A lysine, with its long hydrocarbon stem and positively charged tip, stands on a strand of the site addressed here. The target is a copper-binding protein from Hyphomicrobium sp., possibly just one domain of it, and the binder is a 76-residue minibinder. Every structure and outcome described here is a model's prediction, not an experimental finding.

Target sequence: MPPTHRQLWKRRASAAFVLICASLPATVLAHSAGKGPNGGVEVVTADNKHLELVSKQGQIIVYIADAKHEPISTSGGSGRAIVQKDGKTVTIDLVPTEPNLLNGKSETPLVKGTRVVVSATLAGGIAIQSRFVIP

Starting binder sequence: MSEALRRFKEAVERQGSKVREVFTLEEASEIFKMQRRVAEENGVPIGKPKLSPDPDSDGFIFEAEVSDEVRAYLQQ

Structure prediction before any mutation:
């Protein structure tokens, strides 16, 4: 005589496995663009340098500081700003002004929405690149 | 003495060892180069001024502590 096996009734496997793949929200946007101490737009590079872009009366100015907002010398440095607006690209050479500025002449105002890429080399061959959008 | 250095000397005379005055970038650069030269000649640390945009003009606010060595240089 074969034994009769009762079928297991439906089990509702709870979705307990939804338990918490709460991936840590990587709200690591701590390096996003913001307002800088000189009234410009500030971004933070991957190596925690603070770069602030200021546009003032025919000048484009980049301030360079460390993670504690202490000035980083631009002496012996150089750079360029690549300005893009309305499908046009203009390159502006940046020269150092001590203690921690790189600046160049901008013949037209940098209007809201203009994209600026700054590429710079500091003394000792330290390379910096950052992207800004004019607010 | 250049106009920038003369203006800086007058600001030091009015304000003492802490100066806050508006200059162009070119003027501020000249003043900082003088301060560096004085520091090097006297074997002391080079000062690091702050240079921020002046909201009321086309110039920049130069803020610095002024050493005794720099004051002595300006009196020549």
């Amino acid at each position: 005589m074969p034994p009769t096996h009762r079928q297991l009734w439906k089990r509702r496997a709870s979705a307990a496995f939804v338990l918490i793949c709460a991936s840590l929200p990587a709200t690591v946007l701590a390096h996003s663009a913001g307002k800088g101490p000189n009234g410009g737009v500030e971004v933070v590079t991957a190596d925690n340098k603070h770069l602030e872009l200021v546009s003032k009366q025919g000048q484009i100015i980049v301030y360079i500081a460390d993670a504690k907002h202490e000035p980083i010398s631009t002496s012996g440095g150089s750079g360029r700003a690549i300005v893009q607006k309305d499908g046009k690209t203009v390159t502006i050479d940046l020269v150092p002004t001590e203690p921690n500025l790189l600046n160049g002449k901008s013949e037209t105002p940098l209007v809201k929405g203009t994209r600026v890429v700054v590429s710079a080399t500091l003394a000792g061959g330290i390379a910096i690149q950052s992207r800004f959008v004019i607010p | 003495m250049s106009e920038a250095l003369r203006r800086f000397k007058e600001a030091v005379e009015r304000q003492g060892s802490k100066v806050r005055e508006v200059f162009t970038l070119e003027e501020a650069s000249e003043i900082f180069k003088m301060q560096r030269r004085v520091a090097e000649e006297n074997g002391v640390p080079i000062g690091k001024p702050k240079l921020s945009p002046d909201p009321d003009s086309d110039g920049f606010i130069f803020e610095a502590e002024v050493s005794d060595e720099v004051r002595a240089y300006l009196q020549q």

That lysine is the target's Lys56, and the site extends across nearby strands and loops, taking in Asn38, Tyr63, Glu98 and Pro99. All substitutions are in the binder. Each trial is built on and compared with the current lead, the best design so far, which at first is the starting binder.

## Trial 1: Helix, strand and loop

Is R36I/P53K/D54E/D58P expected to be affinity-enhancing or affinity-reducing?

Result: Expected to be reducing, so the lead stays. In the starting binder, Arg36 on helix 2 forms a salt bridge with the target's Glu98, and Pro53 on strand 2 rests against the target's Asn38 and Lys56. In the following loop, Asp54 makes a backbone hydrogen bond to that lysine, and Asp58 hydrogen-bonds to the target's Gln57.

The variant sits in a different pose. Ile36 only grazes the target's Asp93, while Lys53, Glu54 and Pro58 find no lasting contact. No single substitution can be blamed.

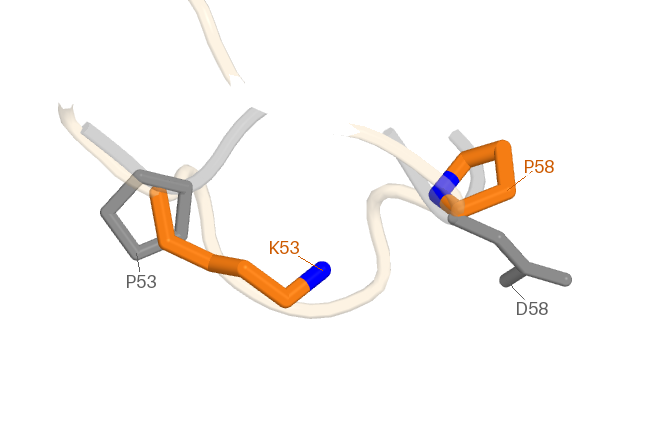
P53K and D58P with the old binder laid onto the new pose, old side chains in gray and new in orange; target residues, blue in these close-ups, are too distant to be drawn here. The close-ups each come from a single predicted structure, whose polar contacts are dashed; the discussion ignores those that don't recur across predictions.

## Trial 2: Position 25

Does L25D sacrifice predicted binding strength?

Result: Yes, predicted strength is sacrificed, and Leu25 is kept. This helix 2 leucine lies against the target's Asn103, and with aspartate the binder cannot be placed confidently. A short, charged side chain probably makes a poor substitute for leucine's nonpolar packing surface.

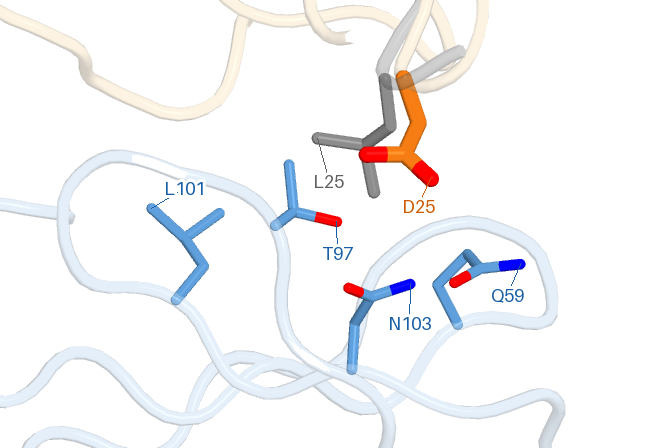
L25D, with the variant laid onto the earlier pose, beside the target's Gln59, Thr97, Leu101 and Asn103.

## Trial 3: Position 29

Does S29V bring about stronger predicted binding than that of the current lead?

Result: No, predicted binding weakens greatly, so serine stays. Ser29, on helix 2, only brushes the target's Thr97, yet the valine variant has no reliable pose. So light a contact does not explain the loss. Valine's branched side chain may crowd the spot or suit the helix poorly.

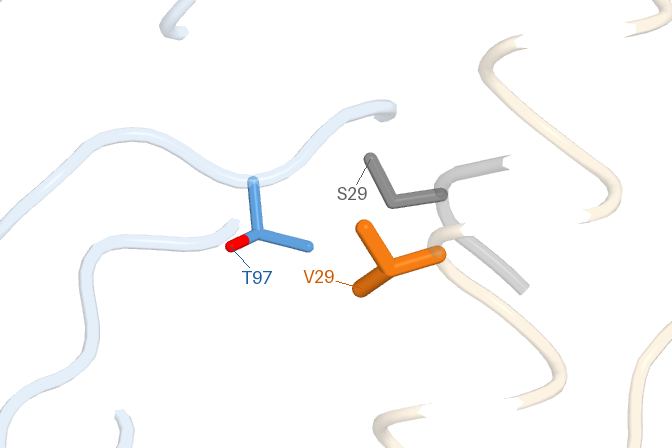
S29V beside the target's Thr97.

## Trial 4: Position 55

Could you tell me whether P55L improves the binder's computed affinity for the target?

Result: No, computed affinity drops, and the lead is unchanged. Pro55 has no stable contact with the target, but leucine leaves the pose uncertain. The cause may be indirect. Proline restricts the backbone, and this one lies between the binder's Asp54 and Ser57, both of which make backbone hydrogen bonds to the target's Lys56.

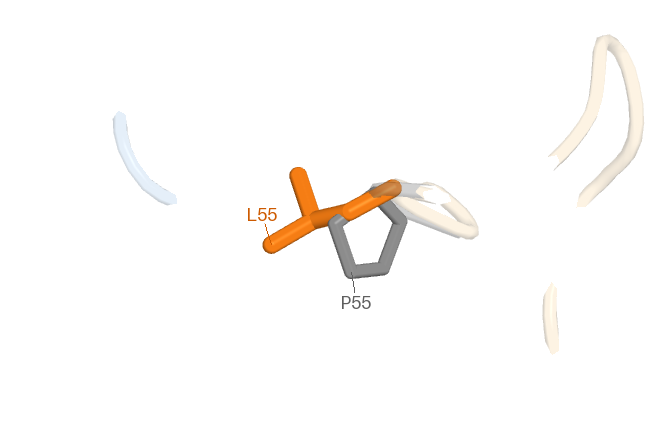
P55L, with no target residue near enough to be drawn.

## Trial 5: Helix 2 and strand 2

Any predicted binding penalty from R36Y/P49L/L51F/P53L?

Result: Yes, a large predicted penalty, and the set is dropped. It replaces the binder's Arg36 with a residue that cannot form a salt bridge to the target's Glu98. It also enlarges Pro49, which skims the target's Pro99; Leu51, which has a backbone hydrogen bond to the target's Tyr63; and Pro53. No dependable pose emerges. Added bulk along strand 2 and the lost charge are both plausible causes, which this trial cannot separate.

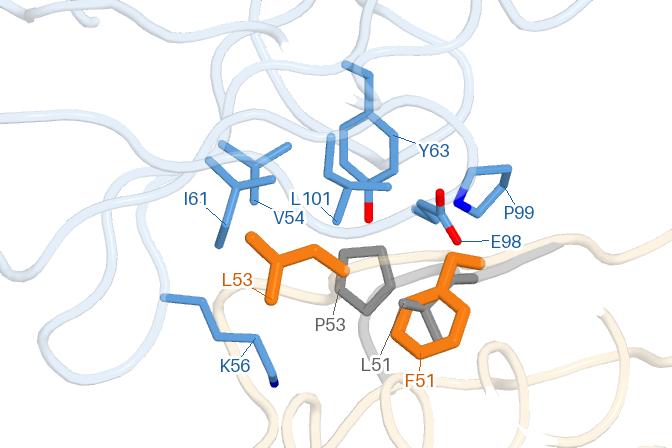
L51F and P53L, with the variant laid onto the earlier pose, among target residues including Lys56, Tyr63, Pro99 and Leu101.

## Trial 6: Position 32

Is F32Y expected to enhance affinity or reduce it?

Result: Expected to do neither, so Phe32 remains. This helix 2 ring packs against the target's Glu98. Tyrosine keeps that contact and also reaches the target's Pro99. The shared aromatic ring seems to do the work, with the hydroxyl tolerated but unrewarded.

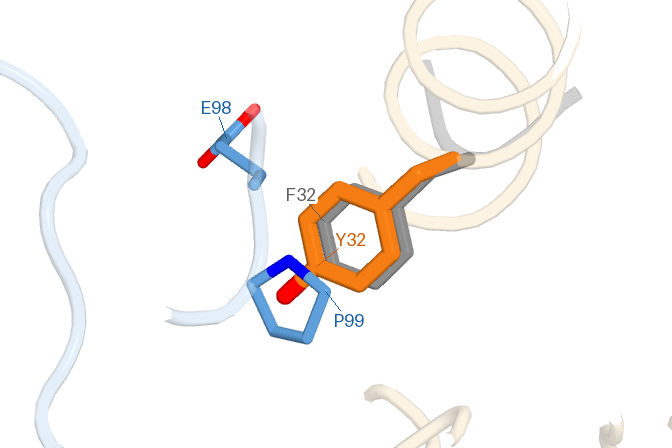
F32Y beside the target's Glu98 and Pro99.

## Trial 7: Position 53

Does P53L give up modelled binding strength?

Result: Yes, a great deal of modelled strength is lost, and the lead stands. Proline nestles against the target's Asn38 and Lys56, whereas leucine yields no trustworthy pose. A larger nonpolar side chain may fit badly beside these polar residues. This substitution could account for much of the loss in trial 5, though it does not clear the others made there.

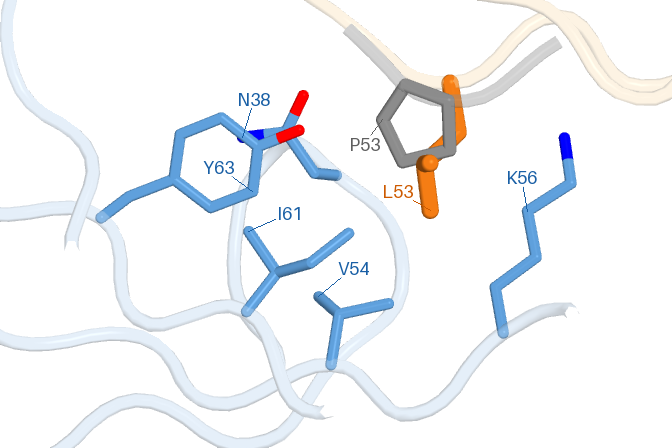
P53L among the target's Asn38, Val54, Lys56, Ile61 and Tyr63.

## Trial 8: Strand 2 and its loop

Does P49G/L51D/S57N/G59R lead to stronger predicted binding than the current lead's?

Result: No, predicted binding is far weaker, and none of these is kept. Pro49 and Gly59 only lightly touch the target's Pro99 and Lys56, respectively, while Leu51 and Ser57 make backbone hydrogen bonds to its Tyr63 and Lys56. The variant cannot be positioned with confidence. Backbone bonds need no particular side chain, but they do need the right geometry, which moving a glycine and adding charges could upset. The individual effects remain unknown.

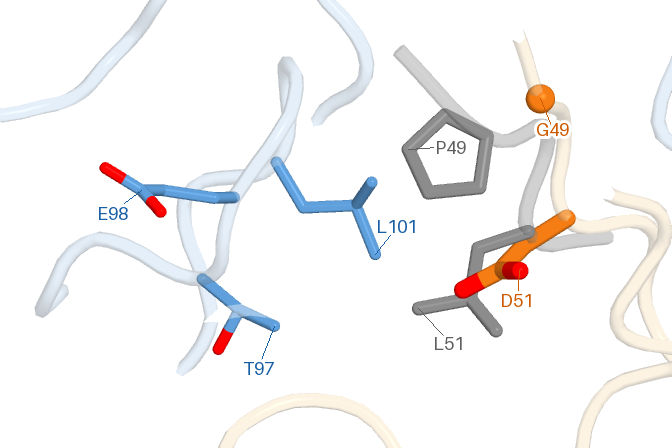
L51D and P49G, with the variant laid onto the earlier pose, near the target's Thr97, Glu98 and Leu101.

## Trial 9: Position 53

Can you say whether P53N improves computed affinity for the target?

Result: Yes, computed affinity improves greatly, and this variant becomes the current lead. Proline only packed against the target's Asn38 and Lys56. Asn53 still packs on Asn38, and adds hydrogen bonds to that residue's backbone and to Lys56, with backbone hydrogen bonding to the target's Tyr63 as well. Asparagine offers a compact polar side chain and the backbone NH that proline lacks, which likely suits these polar neighbors.

Other contacts shift too. The binder's Leu51 moves its backbone bond from the target's Tyr63 to Asn100. The binder's Lys50 meets the target's Pro71, Gly59 gains a backbone bond to Lys56, and Leu25 leaves Asn103.

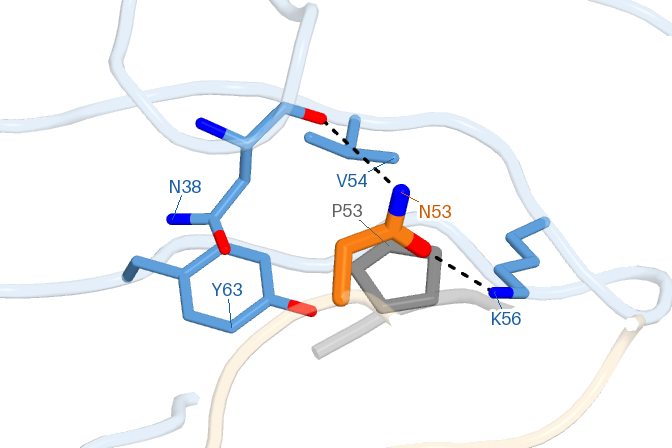
P53N with the target's Asn38, Val54, Lys56 and Tyr63.

## Trial 10: Position 60

Is any binding penalty predicted for F60M?

Result: Yes, a penalty is predicted, so phenylalanine stays. Phe60, on strand 3, lies against the target's Lys56 and Ile61, while methionine reaches only Ile61. A broad ring probably covers the lysine's stem better than a thin, flexible chain does. The binder's strand 2 also loses contact with the target's Pro71 and Asn100 and some packing on Pro99, although Leu25 returns to the target's Asn103.

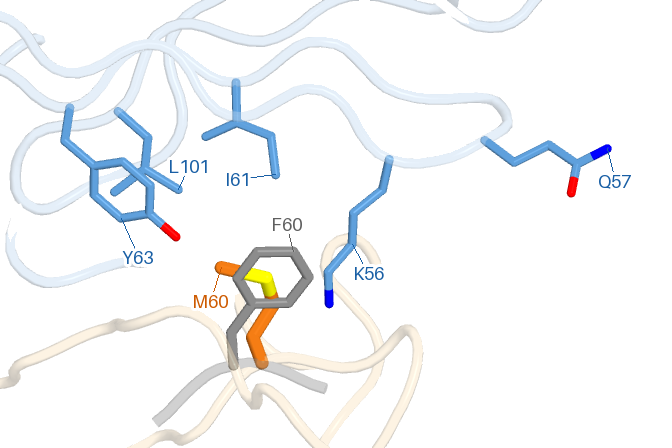
F60M among the target's Lys56, Gln57, Ile61, Tyr63 and Leu101.

## Trial 11: Position 51

Is L51R expected to raise affinity or lower it?

Result: Expected to lower it sharply, and Leu51 is retained. In the current lead, this strand 2 leucine packs against the target's Pro99 and Leu101 and makes a backbone hydrogen bond to its Asn100. With arginine, no pose is convincing. A long, charged side chain seems ill suited to this nonpolar patch. The aspartate and phenylalanine tried here also belonged to poorer variants, though neither was tested alone.

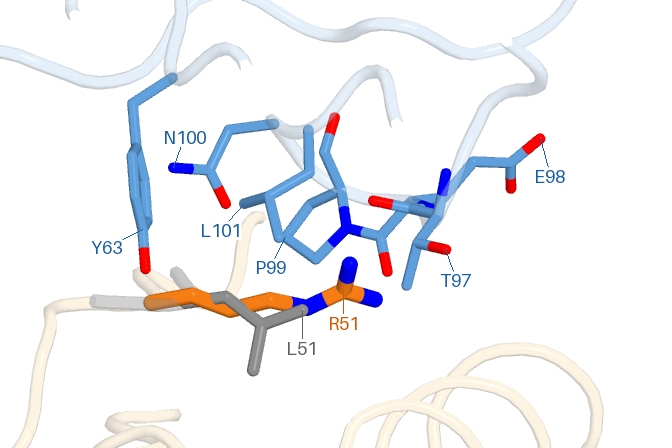
L51R, with the variant laid onto the earlier pose, near target residues including Tyr63, Pro99, Asn100 and Leu101.

## Trial 12: Position 53

Does N53V sacrifice predicted binding strength?

Result: Yes, predicted strength falls a long way, so the lead keeps Asn53. Valine packs against the target's Val54 and Lys56 but loses asparagine's hydrogen bonds to Asn38, Lys56 and Tyr63. The binder's Leu51 and Leu25 revert to their starting partners, and its Lys50 leaves the target's Pro71. Since the two side chains are similar in size, the loss probably reflects polarity and branching more than bulk.

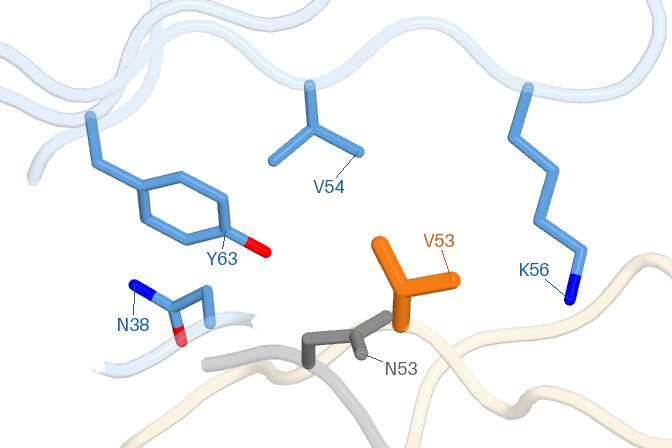
N53V with the target's Asn38, Val54, Lys56 and Tyr63.

## Trial 13: Position 58

Does D58R bring about stronger modelled binding than the current lead's?

Result: No, modelled binding weakens, and Asp58 stays. In the lead, this loop aspartate only grazes the target's Lys56 and Gln57. Arginine packs against Gln57, but the binder's strand 2 loses the same contacts as in trial 10, and Leu25 again meets the target's Asn103. Turning a negative charge positive so close to the target's Lys56 may outweigh the added packing.

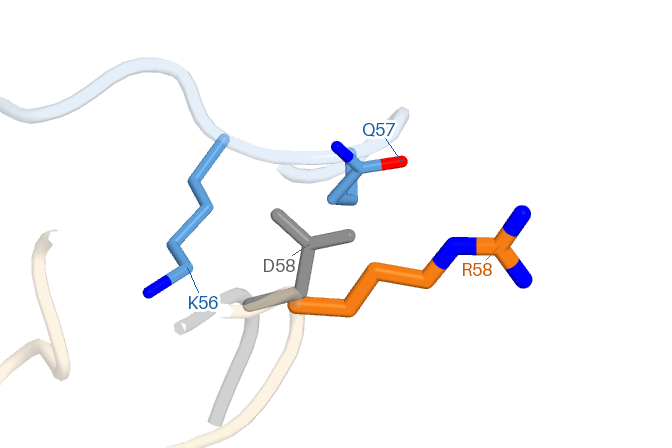
D58R beside the target's Lys56 and Gln57.

## Trial 14: Position 49

Could you tell me whether P49R improves the binder's predicted affinity?

Result: Yes, predicted affinity improves, and the current lead now carries Arg49 along with Asn53. Pro49, on strand 2, rested against the target's Pro99. Arginine preserves that contact and both packs against and forms a salt bridge with the target's Glu98. Its long stem and positive tip appear well matched to a proline beside an acid.

The binder's Arg36 also gains packing on Glu98, and Leu25 regains the target's Asn103. Meanwhile the binder's Lys50 leaves the target's Pro71, and Leu51 lets go of Pro99 and Asn100, which suggests those contacts are dispensable.

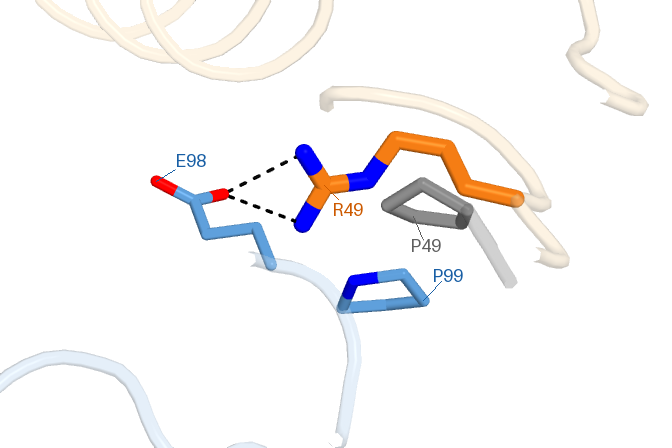
P49R beside the target's Glu98 and Pro99.

## Trial 15: Position 50

Any computed binding penalty from K50R?

Result: None, and no computed bonus either, so the lead is unchanged. Lys50, on strand 2, scarcely reaches the target's Pro99. Arginine hydrogen-bonds to the backbone of the target's His69, forms a salt bridge with its Glu70 and packs on its Pro71. The binder's Asn53 also trades a hydrogen bond to the target's Lys56 for one to Tyr63. The new contacts look favorable, and they leave the lack of a gain unexplained.

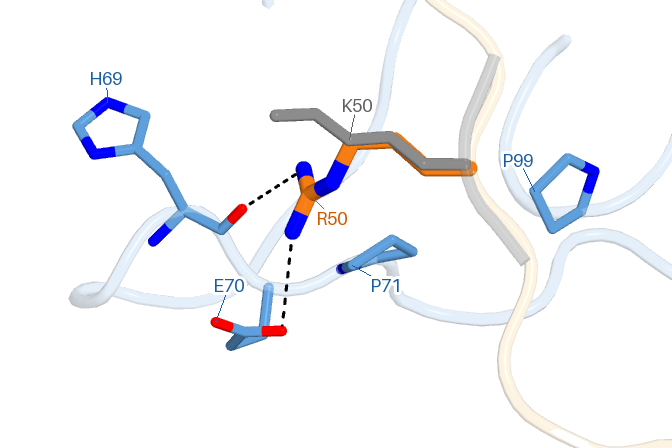
K50R near the target's His69, Glu70, Pro71 and Pro99.

## Trial 16: Across the strands

Is F23Y/K50R/N53P/F62L expected to be affinity-enhancing or affinity-reducing?

Result: Expected to be enhancing, and the whole set is carried forward. Position 23 on strand 1 and position 62 on strand 3 have no lasting target contact before or after. Arg50 this time only brushes the target's Pro37, Asn38 and Pro99. The restored Pro53 packs against the target's Asn38 and Lys56 without asparagine's hydrogen bonds. The binder's Leu51 recovers its backbone bond to the target's Tyr63, while Leu25 loses packing on the target's Thr97 and Gly59 loses its backbone bond to Lys56.

These contacts do not explain the gain, and no one substitution can take the credit. Changes within the binder may contribute, and the best residue at position 53 may depend on the rest of the sequence.

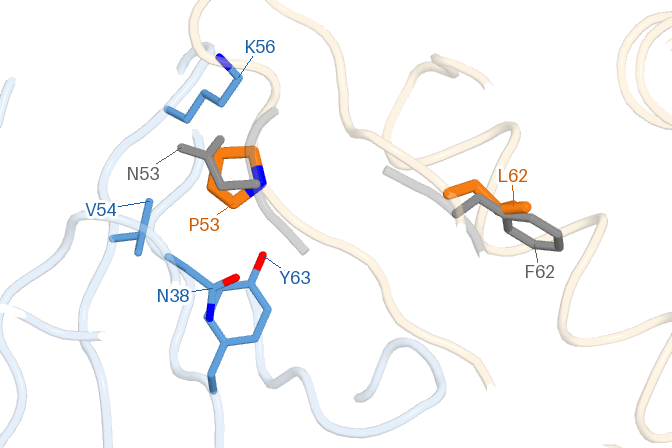
N53P and F62L, shown with the target's Asn38, Val54, Lys56 and Tyr63.

## The best design

The design from trial 16 is the best overall. It differs from the start by F23Y/P49R/K50R/F62L, has a confidently modelled interface and is predicted to bind far better than the starting binder.

Final binder sequence: MSEALRRFKEAVERQGSKVREVYTLEEASEIFKMQRRVAEENGVPIGKRRLSPDPDSDGFILEAEVSDEVRAYLQQ

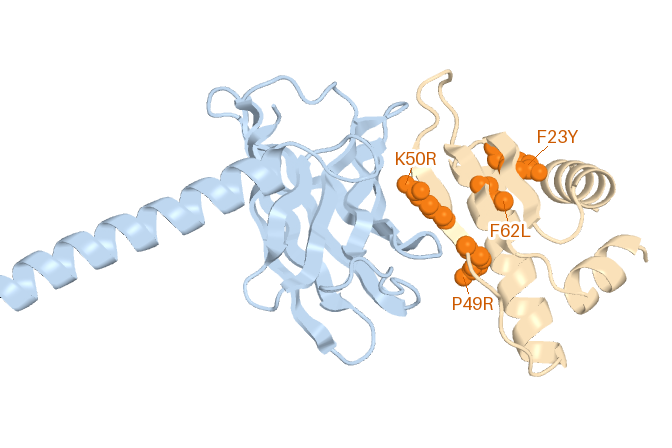
The whole final complex, with the target in pale blue, the binder in pale orange and the side chains that differ from the start as orange spheres.

## What this target wants

Around the target's Glu98 and Pro99, the predictions favor arginine at binder position 49, alongside Arg36 and an aromatic ring at 32, where phenylalanine and tyrosine do about equally well. Around the target's Lys56, they favor Phe60, which also covers Ile61, and a loop that keeps Pro55, Asp58 and the backbone hydrogen bonds of Asp54 and Ser57. Binder position 53 does well with asparagine or proline, depending on context. Leucine is favored at 51, beside the target's Tyr63 and Leu101, and at 25, against its Gln59 and Asn103.

The predictions disfavor leucine or valine at binder position 53, aspartate at 25, arginine at 51 or 58, and methionine at 60. They also caution against valine at 29 and leucine at 55, even though the original residues there make little or no contact with the target.